# A minibinder against a mycobacterial carrier domain

The surface this binder covers is mostly helical: a strip of exposed leucines, bordered by glutamates and flanked by loops. It belongs to a carrier domain-containing protein from an unclassified Mycobacterium, and the sequence shown may be just one domain. All structures and binding outcomes here are computational predictions, and none has been measured.

Target sequence: MDDTSAFVRDTIASYLKIPVTHVTPEKNLDELGMDSLGALEMILTCEEKYGFSLNLDSEEVEIITVADAIGYVSKRVMAATDTA

Starting binder, 93 residues: SLLEAAVRKYLNQKFDKVVGEMANFYKNSKKMTDEERKETKEGLLGKIEDIAEDIEGYRGMFPKLADELIDKAPHAAKLLQRQYERAVRLANQ

The predicted pose of the binder on its target:
Amino acid sequence: MDDTSAFVRDTIASYLKIPVTHVTPEKNLDELGMDSLGALEMILTCEEKYGFSLNLDSEEVEIITVADAIGYVSKRVMAATDTA
Amino acid sequence: SLLEAAVRKYLNQKFDKVVGEMANFYKNSKKMTDEERKETKEGLLGKIEDIAEDIEGYRGMFPKLADELIDKAPHAAKLLQRQYERAVRLANQ
Repeated sequence: MDDTSAFVRDTIASYLKIPVTHVTPEKNLDELGMDSLGALEMILTCEEKYGFSLNLDSEEVEIITVADAIGYVSKRVMAATDTA
Repeated sequence: SLLEAAVRKYLNQKFDKVVGEMANFYKNSKKMTDEERKETKEGLLGKIEDIAEDIEGYRGMFPKLADELIDKAPHAAKLLQRQYERAVRLANQ
């Protein structure tokens, strides 16, 4: 059960007001209409769900597709669990 | 059109600047006083409202663009309120 993938896709779909079935891993976030406001909302929403802050300076990690966003969040969730 | 594309870029750049300031608020609110947090929230809300006014000013020329963008302002304002409430909660812990 990969709760992180579903959560990220639902958050993106909710922000963009499109069906989650359109938010597939290969999709380009910019082409879907994602913007800096949506990225900031994702960060705050993830903090509320998982209890840790995502880094806003993502220049070291390029997040282009939905899969990239899922991977970034999953990595942060895994890192938080391992250090607890 | 080229003009519509330029207006879209202008409005998106204004939103991106305000969102960047909101991101700084997210990162830095812990170090602020209560008055600084309130002033920051009120200042950013004013900037969001200014962008909404700009969008409505373009509605006559570009009604679809205005319709596309106008909801971002209340969304940004709601997010800003969530950030402020988060900052207050963290300060009271």

Binder helices 1 and 3 lie across the target's Leu37, Leu40 and Leu44, while charged side chains reach the target's Lys17, Asp35, Glu41, Glu47 and Glu48. Each design is made from the incumbent, the best design so far, and its mutations are kept only if it takes the incumbent's place.

## Helix 3 and the acidic border

Introduced together into the starting binder, lysine 72 to glutamate and arginine 82 to histidine are a large predicted setback for binding. Lys72 forms a salt bridge with target Asp35, which Glu72, being negative itself, cannot do. Arg82 pairs with target Glu41 and Glu48, hydrogen-bonds to Thr45 and rests against Leu44, whereas His82 only grazes the surface. Both mutations remove positive charge facing acidic residues, a likely source of the loss.

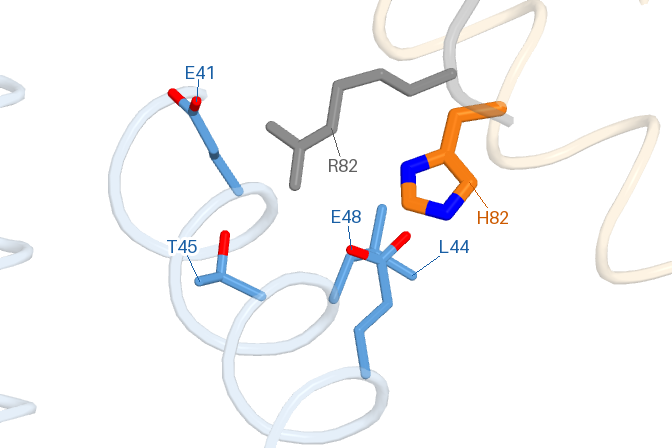
Arginine 82 to histidine, with the old side chain gray, the new one orange, and target Glu41, Leu44, Thr45 and Glu48 blue. In every panel, a dashed line is a polar contact in that particular model; only those that persist from model to model count as bonds in the text.

The mutant with lysine 27 to isoleucine and arginine 82 to valine is predicted to bind less avidly than the incumbent. Ile27 preserves the lysine's contact with target Leu56. Suspicion therefore falls on the short, uncharged Val82, which keeps none of the arginine's interactions.

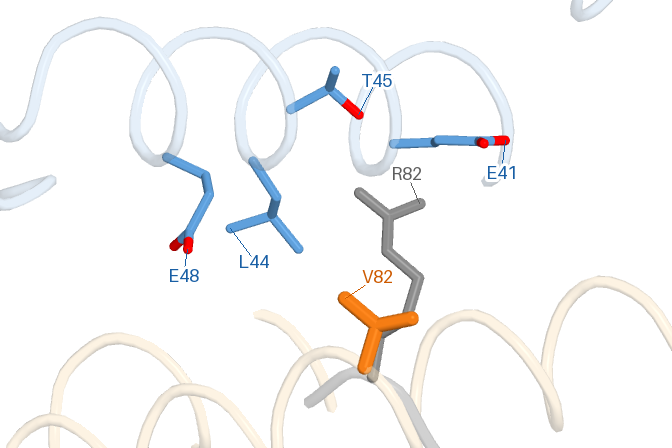
Arginine 82 to valine, beside target Glu41, Leu44, Thr45 and Glu48.

If the binder undergoes histidine 75 to asparagine, alanine 76 to isoleucine and arginine 86 to lysine, its complex is expected to form far less readily. Ile76 still meets target Leu37, and Lys86 retains the salt bridge to target Glu47. Asn75, however, gives up the histidine's contacts with target Tyr15, Leu37 and Glu41, and binder Arg82 comes away from target Leu44. The lost packing may explain the decline.

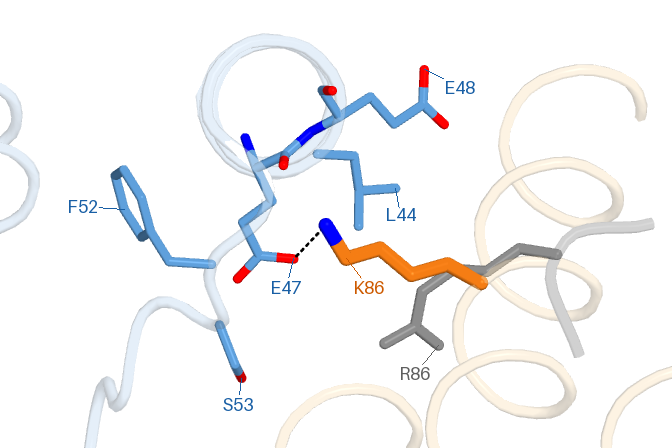
Arginine 86 to lysine, near target Leu44, Glu47 and Glu48.

Histidine 75 to threonine and glutamine 83 to leucine, introduced together, are a predicted improvement for binding. Thr75 holds on to target Leu37 but forgoes Tyr15 and the hydrogen bond to Glu41. Where Gln83 only skims the target, Leu83 settles against its Leu44. Matching leucine with leucine plausibly outweighs what the histidine provides, though neither mutation is tested alone. This design becomes the incumbent.

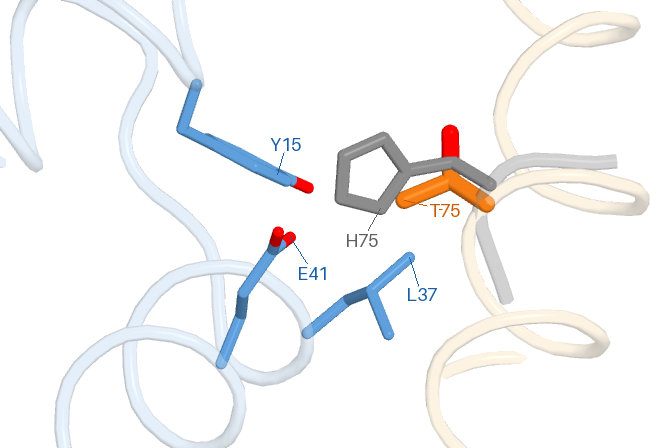
Histidine 75 to threonine, beside target Tyr15, Leu37 and Glu41.

## The leucine strip and its margins

With valine 19 to threonine, lysine 72 to tyrosine and threonine 75 to serine, the mutant is expected to bind less avidly than the incumbent. The more polar Thr19 keeps target Ser36 and Leu37 but loses Leu40. Tyr72 touches target Leu37 without replacing the salt bridge to Asp35, and Ser75, a methyl group short of threonine, hardly reaches that leucine.

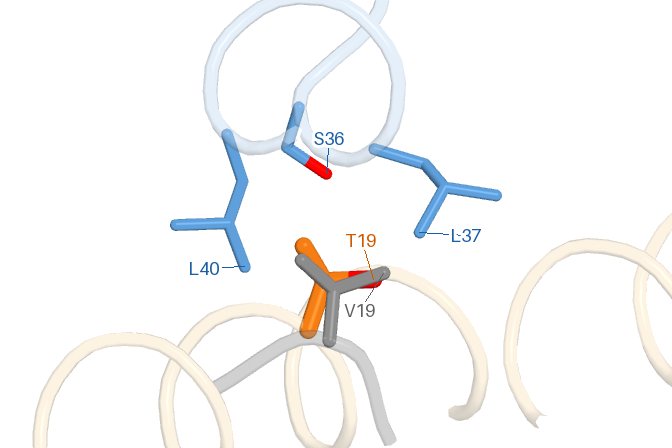
Valine 19 to threonine, beside target Ser36, Leu37 and Leu40.

After methionine 22 to arginine, arginine 82 to threonine and arginine 86 to glutamine, the complex is predicted to form far less readily. No reliable arrangement of the two proteins emerges, so the new contacts are unknown. The old ones suggest an explanation: a charge replaces the methionine lying on target Leu40, while target Glu41, Glu47 and Glu48 lose their arginine partners.

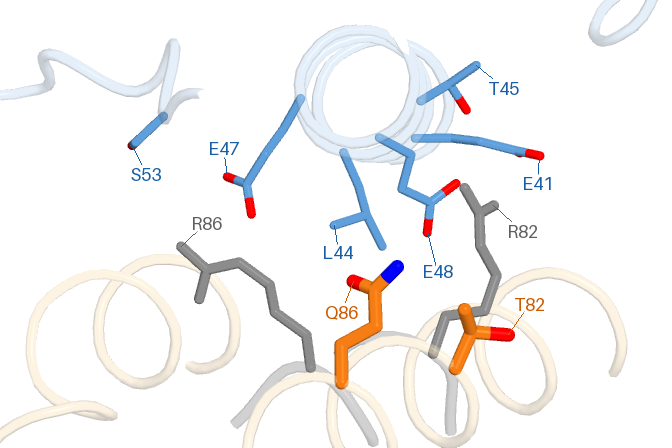
Arginine 82 to threonine and arginine 86 to glutamine, overlaid on the incumbent's pose near target Glu41, Glu47 and Glu48.

Introducing alanine 23 to methionine and lysine 27 to valine is a neutral change for predicted binding. Met23 keeps the alanine's contact with target Leu40 and extends to Ile43, while neither side chain at binder position 27 engages the target consistently. The extra hydrophobic contact brings no evident benefit, and the incumbent stays.

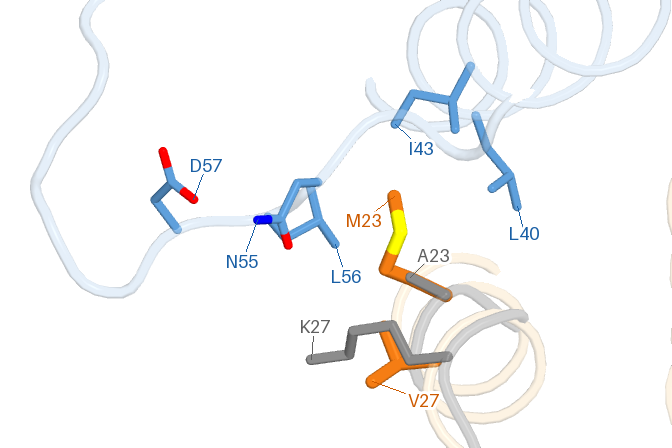
Alanine 23 to methionine and lysine 27 to valine, near target Leu40, Ile43 and Leu56.

The mutant carrying tyrosine 26 to aspartate and leucine 79 to tryptophan is predicted to bind far less avidly than the incumbent. Asp26 touches target Leu56 but loses the tyrosine's hydrogen bonds to Glu47, Ser53 and the Leu54 backbone. Trp79 trades target Leu40 for Thr45. The binder shifts, and its Arg82 parts from target Glu41 and Thr45. Central bulk, a negative charge near target Glu47, or both could be responsible.

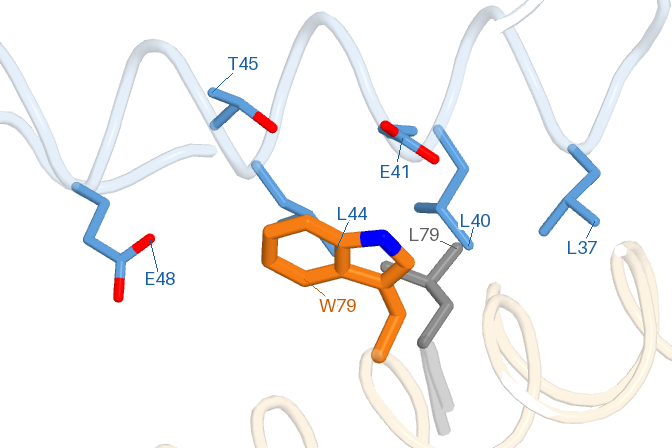
Leucine 79 to tryptophan, among target Leu40, Glu41, Leu44 and Thr45.

If the binder undergoes aspartate 16 to threonine and arginine 86 to phenylalanine, its complex is expected to form much less readily. In the incumbent, Asp16 hydrogen-bonds to target Ser36 and Arg86 pairs with target Glu47, at opposite ends of the strip. Phenylalanine cannot supply that salt bridge, but the mutant's placement is too uncertain to say more.

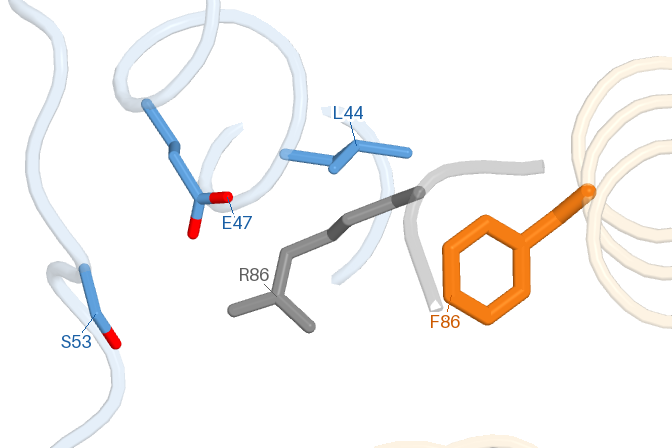
Arginine 86 to phenylalanine, overlaid on the incumbent's pose near target Leu44, Glu47 and Ser53.

Together, methionine 22 to alanine, lysine 27 to leucine and aspartate 71 to glutamate are a predicted setback for binding. Leu27 gains contacts with target Leu54, Asn55 and Leu56, but Ala22 falls short of target Leu40. Glu71 loses the aspartate's salt bridge to target Lys17 despite having the same charge, suggesting that side-chain length matters too.

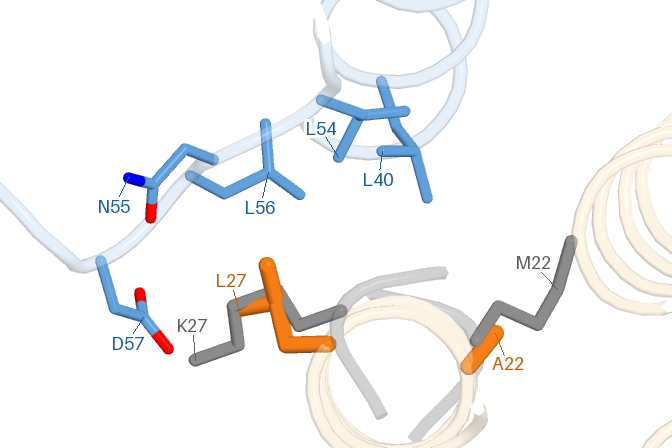
Lysine 27 to leucine and methionine 22 to alanine, near target Leu40, Leu54, Asn55 and Leu56.

## The middle and end of helix 3

The mutant with leucine 79 to isoleucine, arginine 82 to tyrosine and leucine 83 to proline is expected to bind far less avidly than the incumbent. Ile79 exchanges target Leu44 for Leu37. Tyr82 lies against target Leu44 without the arginine's polar interactions. Pro83 loses that same leucine and, lacking a backbone amide hydrogen, may also disturb helix 3.

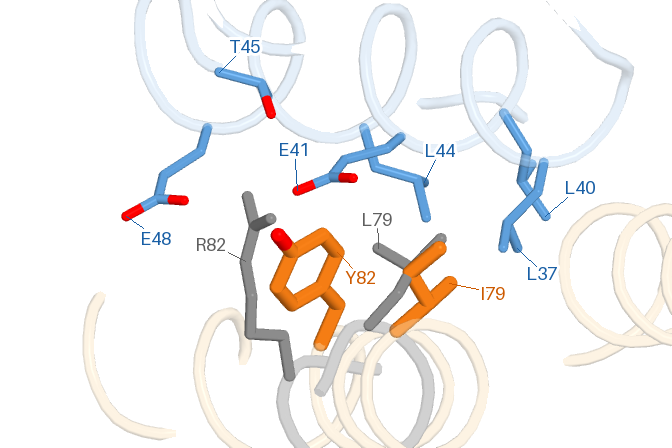
Leucine 79 to isoleucine and arginine 82 to tyrosine, facing target Leu37, Glu41, Leu44 and Glu48.

With threonine 75 to valine and arginine 86 to tyrosine, the complex is predicted to form less readily. Val75 meets target Leu37 as threonine does. Tyr86 spreads over target Leu44, Glu47 and Glu48 but forfeits the salt bridge to Glu47, and binder Asp71 also separates from target Lys17. Broader packing seems a poor exchange for these charge pairs.

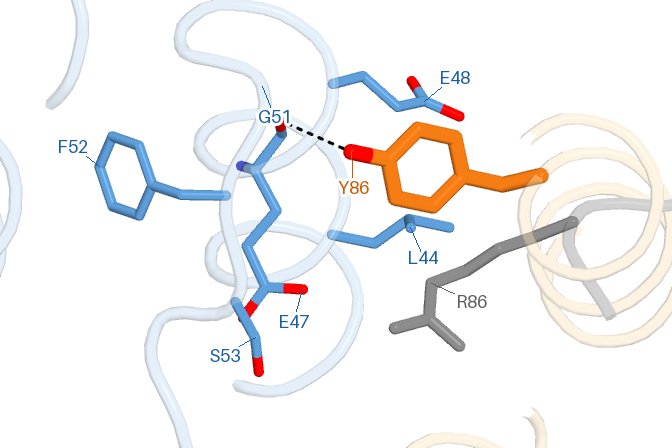
Arginine 86 to tyrosine, beside target Leu44, Glu47 and Glu48.

Introduced into the incumbent, threonine 75 to tryptophan, arginine 82 to asparagine and leucine 83 to isoleucine are a large setback for predicted binding. Trp75 keeps target Leu37 and adds Tyr15 and a hydrogen bond to Glu41, while Ile83 stays on target Leu44. Asn82 makes no lasting contact, again pointing to the arginine's salt bridges as hard to replace.

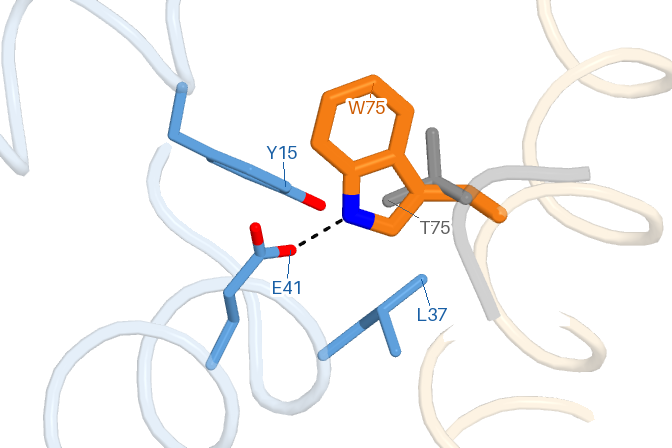
Threonine 75 to tryptophan, beside target Tyr15, Leu37 and Glu41.

## The loops flanking the strip

The mutant with alanine 23 to valine and tyrosine 26 to isoleucine is predicted to bind about as avidly as the incumbent, which stays. Val23 maintains contact with target Leu40. Ile26 gives up target Ile43 and the tyrosine's hydrogen bonds but meets target Leu56, and binder Arg86 gains target Leu54. The tyrosine appears replaceable, perhaps because new packing compensates.

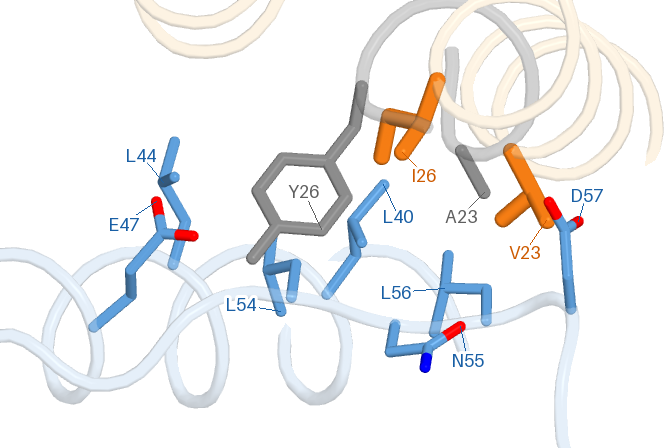
Tyrosine 26 to isoleucine and alanine 23 to valine, near target Leu40, Glu47 and Leu56.

If the binder undergoes tyrosine 26 to lysine, glutamate 49 to glutamine and proline 74 to lysine, its complex is expected to form more readily. Lys26 replaces the hydrogen bond to target Glu47 with a salt bridge, keeps the bond to the Leu54 backbone and adds one to Asn55, while leaving Ile43 and Ser53. Binder positions 49 and 74 have no persistent target contact before or after. They could still help, since both mutations make the binder's charge more positive and removing proline may steady helix 3. All three pass into the new incumbent.

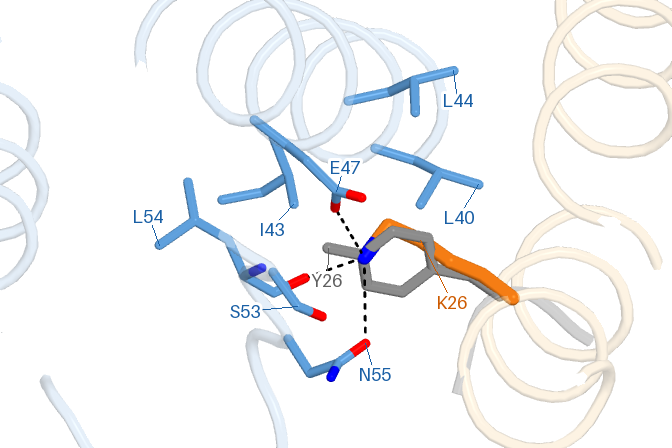
Tyrosine 26 to lysine, beside target Glu47, Ser53, Leu54 and Asn55.

Introduced into this binder, lysine 72 to alanine and alanine 76 to glycine are a predicted setback for binding. Both shortened residues now only brush target Leu37, and the salt bridges from binder Lys72 to target Asp35 and binder Asp71 to target Lys17 disappear. Glycine may also loosen the helix. Binder Phe15 picks up contact with target Leu37, apparently without making up the difference.

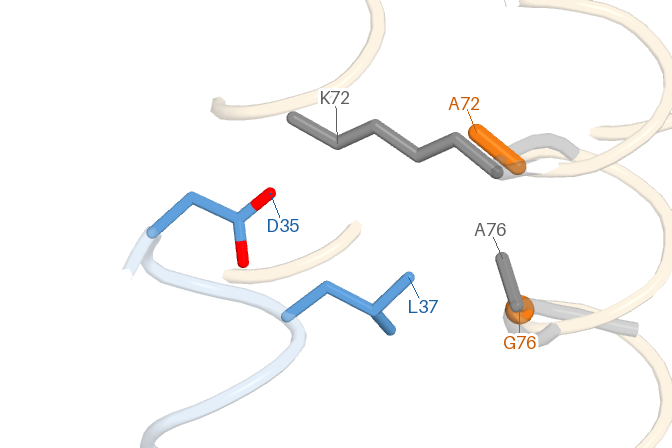
Lysine 72 to alanine and alanine 76 to glycine, beside target Asp35 and Leu37.

## The whole interface

The best design carries tyrosine 26 to lysine, glutamate 49 to glutamine, proline 74 to lysine, histidine 75 to threonine and glutamine 83 to leucine. It is predicted to bind far better than the starting binder. Its interface is modelled with confidence and also includes a salt bridge from binder Lys27 to target Asp57.

Final binder: SLLEAAVRKYLNQKFDKVVGEMANFKKNSKKMTDEERKETKEGLLGKIQDIAEDIEGYRGMFPKLADELIDKAKTAAKLLQRLYERAVRLANQ

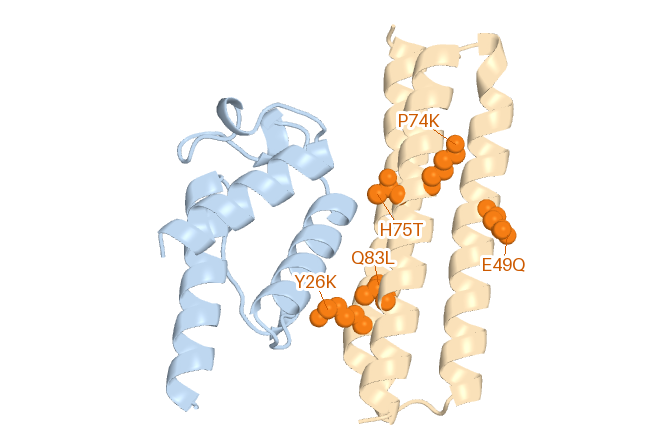
The final complex, with the target pale blue, the binder pale orange and side chains that differ from the start as orange spheres.

Because every design combines mutations, lessons about single positions remain inferences. The predictions favor modestly sized, largely nonpolar side chains over the target's leucines: binder Val19, Met22, Thr75, Ala76, Leu79 and Leu83. Around them, they favor long, positive side chains, with binder Lys72 facing target Asp35, Lys26 and Arg86 facing target Glu47, and Arg82 spanning target Glu41 and Glu48. Binder Asp16 and Asp71 supply short acidic partners for target Ser36 and Lys17.

Binder positions 23 and 27 tolerate some variation. The predictions argue against removing positive charge at 72, 82 or 86, and they caution against an acid at 26, tryptophan at 79, proline or glycine within helix 3, and trimming side chains until they no longer reach the leucine strip.